# A minibinder at the surface of a DinI family protein

The target, a DinI family protein from Enterobacterales: MRVEVLFDKQAKVSQPVMAALANELQKKISPQFPNARFRVASSSSTLLQVTGTKDETEYQSIQSIIQEIWEDDSWVPVN

The starting binder, 71 residues long: SFAEWAALLPMYLIFLQQRREPGERVKVTVIIRRGNEEKEHRATILEEDVERVRKLAEKYRQKGYEVEVRV

A model of the two together, with the target as the first chain:
């Protein structure tokens, strides 16, 4: 299964923030889903996508974890 | 920085818009400002998720940003 987060290049999100998000995704998801792969990068558009889950239950589990990451900003580097 | 927080907010809105649960959906506009910088984001999300957006907006306000949520 794959989790992909692409930030629009025009938003100019820094590499430290993108790396921190990738690390937080791995930290929160890999214990339960060790085969998950993650990509966080800049691109020409904005994308949040979870693909390759085995069923709807797995998809919803991943989405719940992602929701917690978005709602808890402790992982975002300051300055 | 403003650029980073202004980019994270639309990702959350996209996340909420992609939820598959049935239910009534509403259009939400979120505007984040600091100084001369402003970004506007629109999404169609479950009505039950509007409160989640308002809570996140309050966190941004605590960081010193002006945030407006229109439903």
């Amino acid at each position: 299964m794959r989790v992909e987060v692409l930030f629009d290049k025009q938003a100019k999100v820094s590499q430290p923030v993108m790396a921190a998000l990738a690390n937080e995704l791995q930290k929160k998801i890999s214990p339960q889903f060790p085969n998950a792969r993650f990509r966080v990068a800049s691109s020409s558009s904005t994308l949040l996508q979870v693909t390759g889950t085995k069923d709807e239950t797995e998809y919803q589990s991943i989405q719940s974890i992602i929701q917690e990451i978005w709602e808890d900003d402790s992982w975002v580097p300051v300055n | 920085s403003f650029a980073e927080w202004a980019a994270l907010l639309p990702m959350y809105l996209i996340f909420l818009q992609q939820r598959r649960e049935p239910g009534e959906r509403v259009k939400v506009t979120v505007i984040i400002r600091r100084g001369n910088e402003e970004k506007e984001h629109r999404a169609t999300i479950l009505e039950e998720d509007v409160e989640r957006v308002r809570k996140l907006a309050e966190k941004y306000r605590q960081k010193g940003y002006e945030v407006e949520v229109r439903v």

The site combines nonpolar target residues, including Phe7, Leu48, Trp70 and Val76, with the acidic Glu56, Glu71 and Asp73. The binder lays its first helix across the nonpolar surface, while the following loop and second helix offer basic side chains to the acids.

None of these binders has been made or assayed; all structures and binding effects are computed. Each design modifies the reference, the best binder so far.

## The ends of the first helix

Tyrosine in place of binder Arg20 moves predicted binding downward. This loop arginine forms a salt bridge with target Glu56 and rests against Tyr59, whereas tyrosine only grazes them. Losing the charge pair probably contributes, and Arg20 stays.

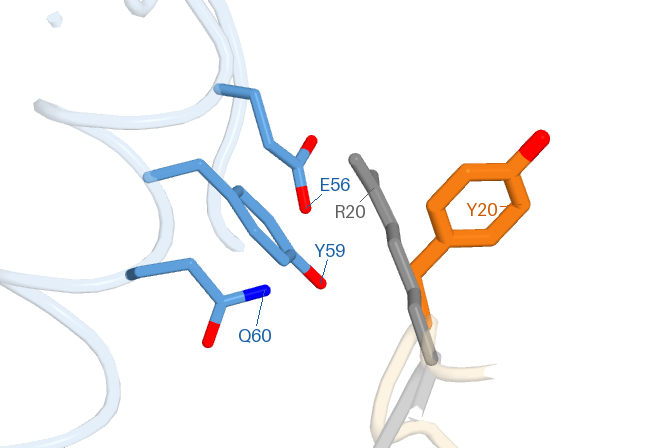
Tyrosine (orange) in place of Arg20 (gray), with target Glu56, Tyr59 and Gln60 (blue). Dashes in these pictures mark polar contacts in a single prediction; the description keeps to bonds found in a majority of the models.

Aspartate in place of binder Glu4 improves modelled engagement. Both acids, early in the first helix, hydrogen-bond to the side chain and backbone of target Ser14 and lie against Val17. The shorter one may hold this arrangement with less loss of freedom. This design becomes the reference.

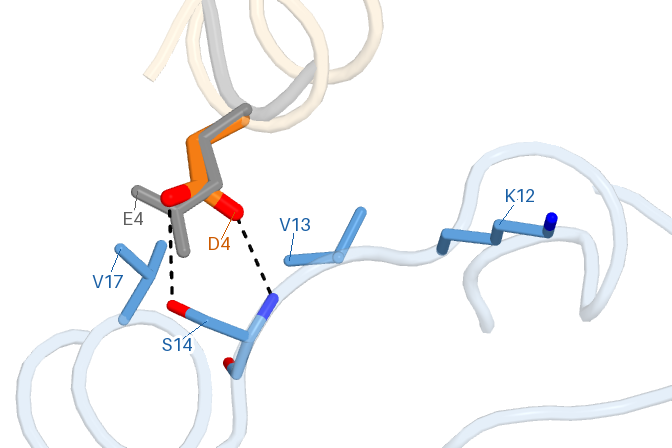
Aspartate in place of Glu4, with target Lys12, Val13, Ser14 and Val17.

With valine in place of Phe15, the binder is predicted to hold the target about as firmly. Valine keeps target Ile66 and Gln67 but no longer reaches Leu48 or Gln63. New contacts from binder Leu16, Gln18 and Arg20 may compensate. The reference keeps Phe15.

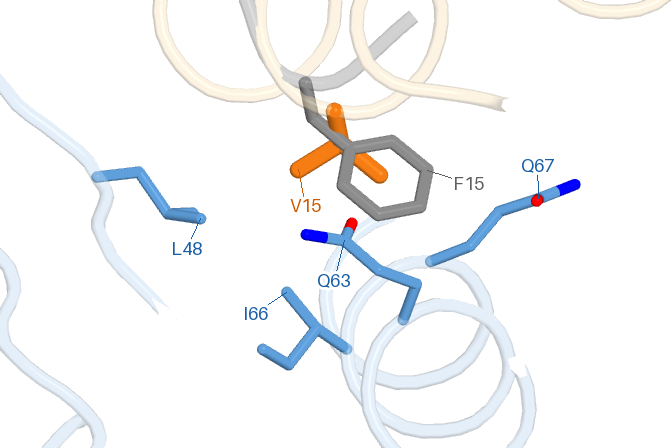
Valine in place of Phe15, with target Leu48, Gln63, Ile66 and Gln67.

## Around target Trp70, and the scaffold behind

Carrying glutamine in place of Leu56, the binder is expected to bind more strongly. Leucine, on the second helix, hardly reaches target Trp70; glutamine hydrogen-bonds to its backbone, although binder Leu8 loses its own contacts there. Steadier contact from the second helix may be the benefit. Gln56 is carried forward.

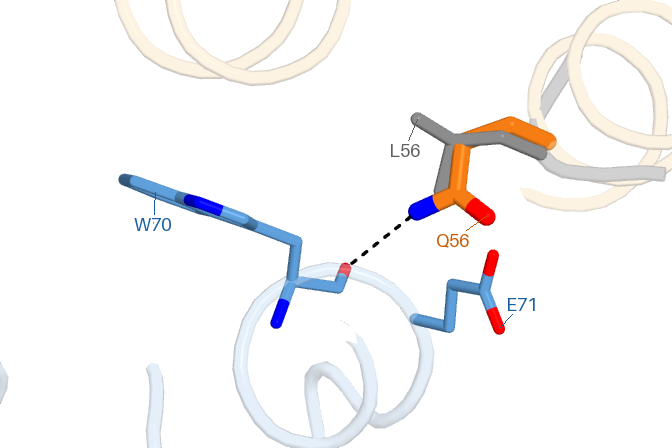
Glutamine in place of Leu56, with target Trp70 and Glu71.

Phenylalanine in place of binder His41, together with threonine in place of Arg42, shifts predicted binding upward. Neither strand position has a lasting target contact before or after, so contacts do not explain the gain, and neither substitution can be credited alone. Both enter the reference.

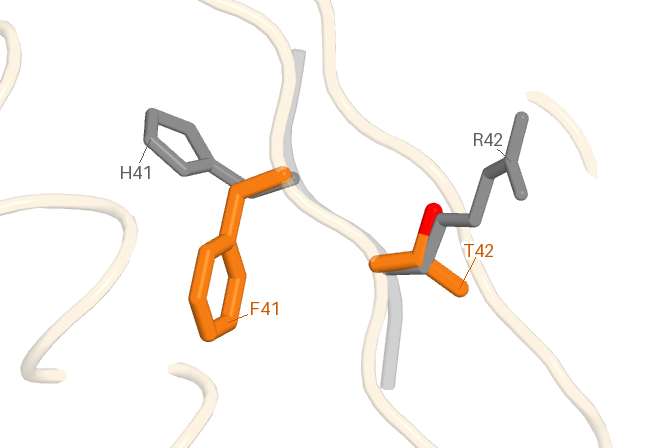
Phenylalanine and threonine in place of His41 and Arg42, with no target residue near enough to draw.

Threonine in place of binder Leu8, with tryptophan in place of Met11, greatly reduces computed engagement. In the first helix, threonine gives up leucine's packing against target Phe7, Trp75 and Val76. Tryptophan retains methionine's partners and adds target Leu6, Leu47 and Leu48, so wider contact is no guarantee of a gain. Either substitution could be responsible, and neither is kept.

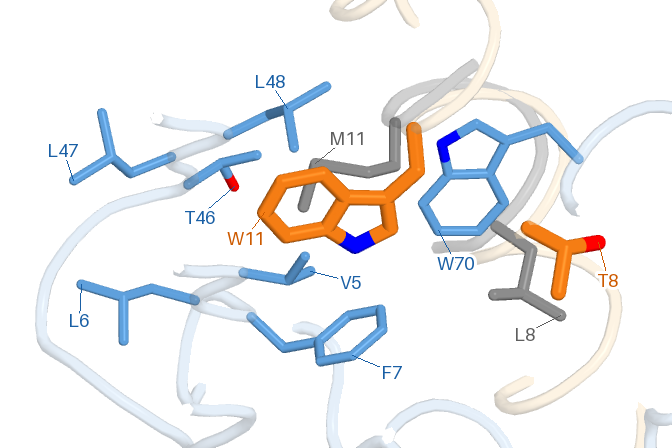
Threonine and tryptophan in place of Leu8 and Met11, with target Val5, Leu6, Phe7, Thr46, Leu47, Leu48 and Trp70.

With methionine in place of Gln56, the binder's modelled grip is about the same. The hydrogen bond to target Trp70 gives way to packing against Glu71, and binder Leu8 again meets Trp70. That bond therefore seems replaceable by other contact nearby. Gln56 remains.

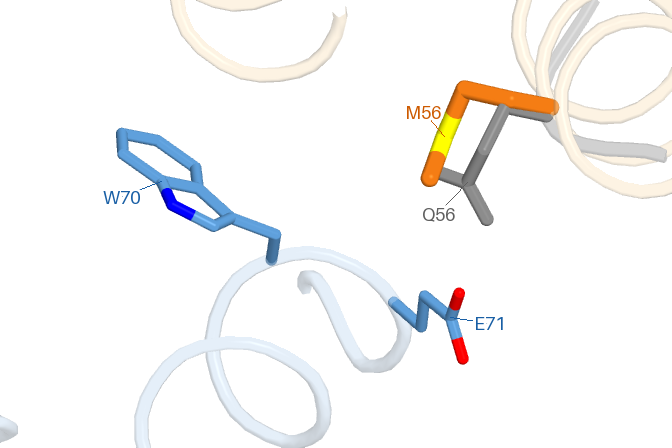
Methionine in place of Gln56, with target Trp70 and Glu71.

## The target's carboxyl-terminal stretch

Carrying isoleucine in place of Trp5, the binder is expected to bind more weakly. Tryptophan extends from the first helix to target Asp73 and Val76, while isoleucine finds no steady partner. Nonpolar character without the ring's reach appears insufficient, and Trp5 is retained.

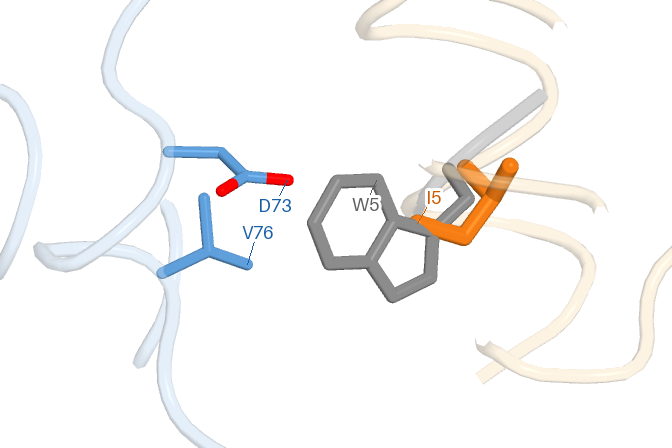
Isoleucine in place of Trp5, with target Asp73 and Val76.

Histidine in place of binder Ser1 moves predicted binding in neither direction. Serine only brushes target Asn79; histidine lies against it and hydrogen-bonds to its backbone. Contacts between two chain ends, which are often mobile, may be worth little. Ser1 stays.

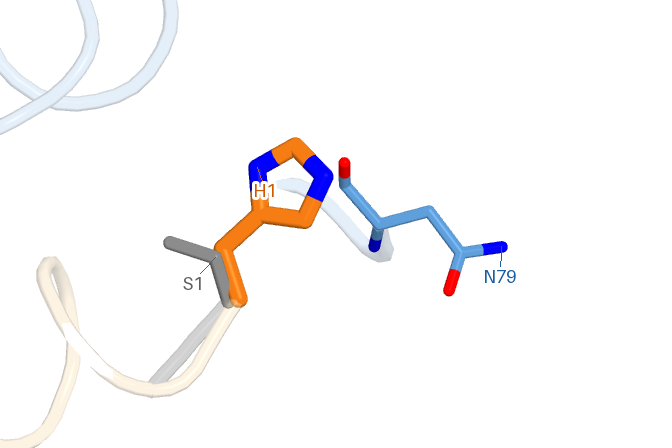
Histidine in place of Ser1, with target Asn79.

## Along the first helix

Arginine in place of binder Phe15 sharply reduces modelled engagement. Arginine hydrogen-bonds to target Gln67 and the Gln63 backbone but loses the ring's contacts with Leu48 and Ile66. Since valine is tolerated, the likely problem is a charge in a partly nonpolar pocket. The reference is unchanged.

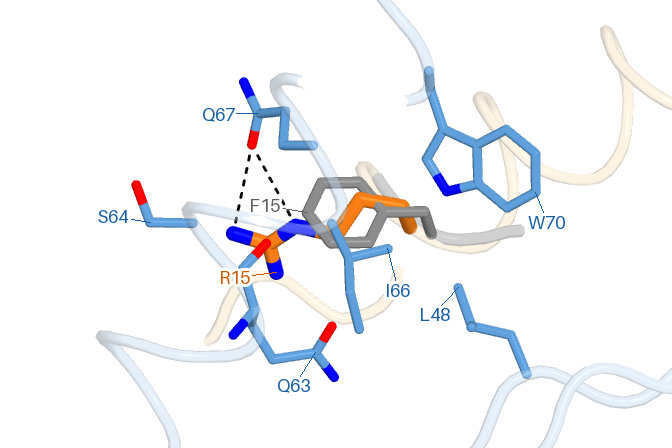
Arginine in place of Phe15, with target Leu48, Gln63, Ser64, Ile66, Gln67 and Trp70.

With glutamate in place of Leu8, the binder is predicted to hold far less firmly. Glutamate touches target Trp70 but abandons Phe7, Trp75 and Val76. Such nonpolar surroundings probably cannot repay the cost of stripping water from a carboxylate. Leu8 is kept.

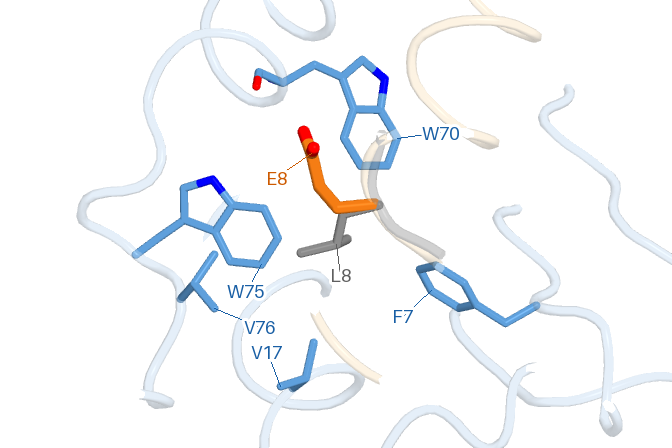
Glutamate in place of Leu8, with target Phe7, Val17, Trp70, Trp75 and Val76.

Carrying arginine in place of Met11 and methionine in place of Arg52, the binder is expected to be much weaker. Arg11 hydrogen-bonds to the target backbone at Leu6 and Leu47 but loses Val5, while Met52, on the second helix, forfeits the salt bridge to target Glu71. Burying one charge and removing another could both be costly; their shares are unknown. Neither is adopted.

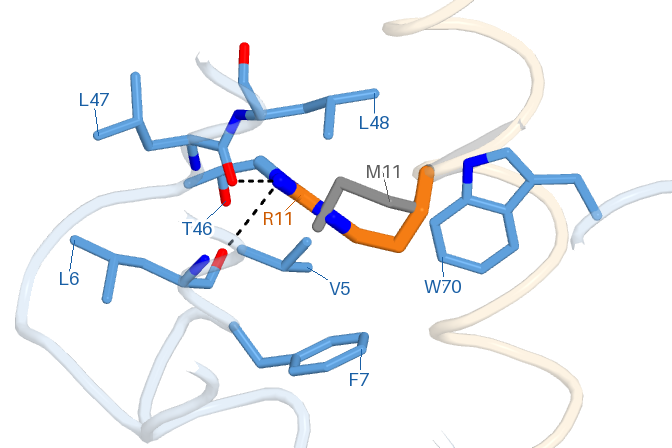
Arginine in place of Met11, with target Val5, Leu6, Phe7, Thr46, Leu47, Leu48 and Trp70.

Glycine in place of binder Asp4 sends predicted binding steeply downward. The hydrogen bonds to target Ser14 vanish, and contact with Val17 becomes marginal. Both acids tried here make those contacts, suggesting that they anchor this end of the helix. Asp4 remains.

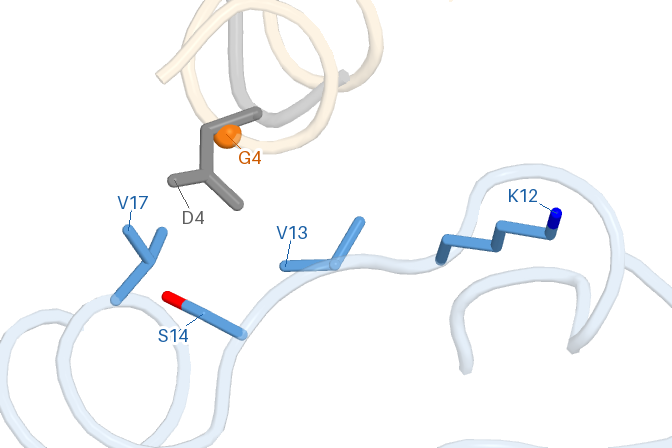
Glycine in place of Asp4, with target Lys12, Val13, Ser14 and Val17.

Glycine in place of binder Pro10 improves computed engagement. Neither residue has a steady target partner, but binder Ile14 now settles against target Leu48. Proline interrupts helical hydrogen bonding, so its removal may let the helix seat better. Gly10 joins the reference.

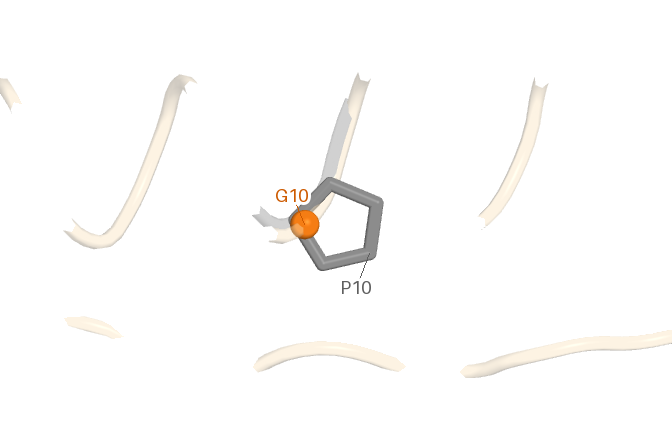
Glycine in place of Pro10, with no target residue near enough to draw.

With asparagine in place of Tyr12, the binder's modelled hold is far looser. Tyrosine covers target Trp70 and Glu71 and hydrogen-bonds to the latter. Asparagine still touches Trp70 but bonds to Gln67 instead, and binder Gln56 loses its hydrogen bond. A small amide apparently cannot replace the ring and hydroxyl, and Tyr12 stays.

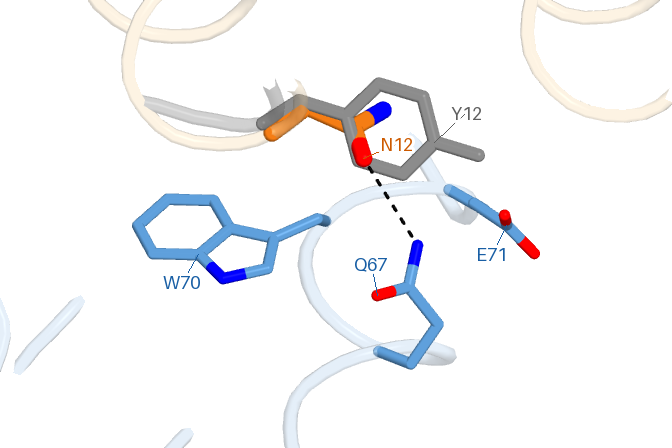
Asparagine in place of Tyr12, with target Gln67, Trp70 and Glu71.

## The acidic rim

Carrying proline in place of Arg19, the binder is expected to bind much more weakly. Neither residue does more than graze the target. However, binder Arg20 loses target Glu56 and Tyr59, and binder Ile14 loses Leu48, despite new hydrogen bonds nearby to target Gln60 and Gln63. Proline probably redirects the loop. Arg19 is retained.

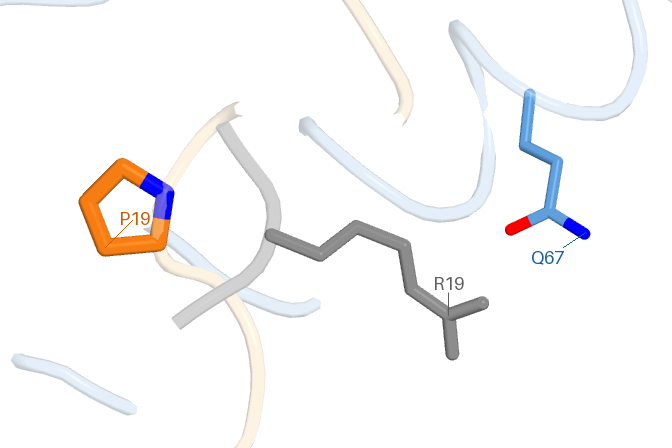
Proline in place of Arg19, with target Gln67.

Arginine in place of binder Lys63 leaves predicted binding about level. Either forms a salt bridge from the second helix to target Asp73, suggesting that charge matters more than shape here. Lys63 stays.

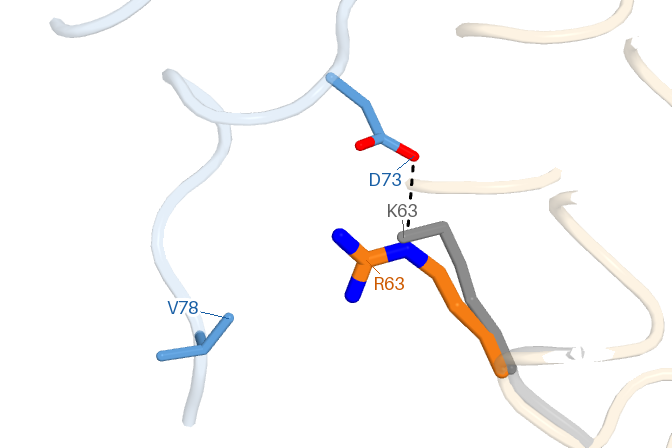
Arginine in place of Lys63, with target Asp73 and Val78.

## The whole interface

The best design overall: SFADWAALLGMYLIFLQQRREPGERVKVTVIIRRGNEEKEFTATILEEDVERVRKQAEKYRQKGYEVEVRV

It carries Asp4, Gly10, Phe41, Thr42 and Gln56. Its predicted binding is far better than that of the starting binder, and its interface is modelled with confidence.

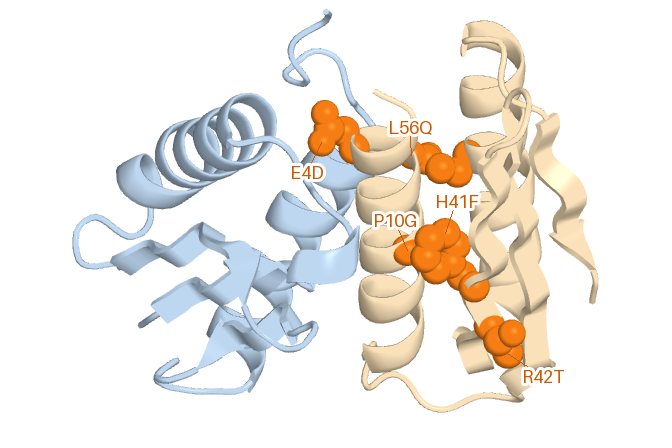
The final complex, with the target pale blue, the binder pale orange and side chains that differ from the start as orange spheres.

The predictions favor a helix with a nonpolar face against target Phe7, Trp70 and their neighbors. On the binder, that means a large ring at position 5, leucine at 8, tyrosine at 12 and a nonpolar residue at 15, where valine also serves. Met11 belongs to this face, though it is never varied alone.

Around that face, they favor a short acid at binder position 4 for target Ser14, and glutamine or methionine at 56. Basic residues at 20, 52 and 63 pair with target Glu56, Glu71 and Asp73, with the clearest evidence at 20. The predictions disfavor charge within the nonpolar face, cutting away the contacting groups at 4, 5 or 12, and proline at 10 in the helix or 19 in the loop.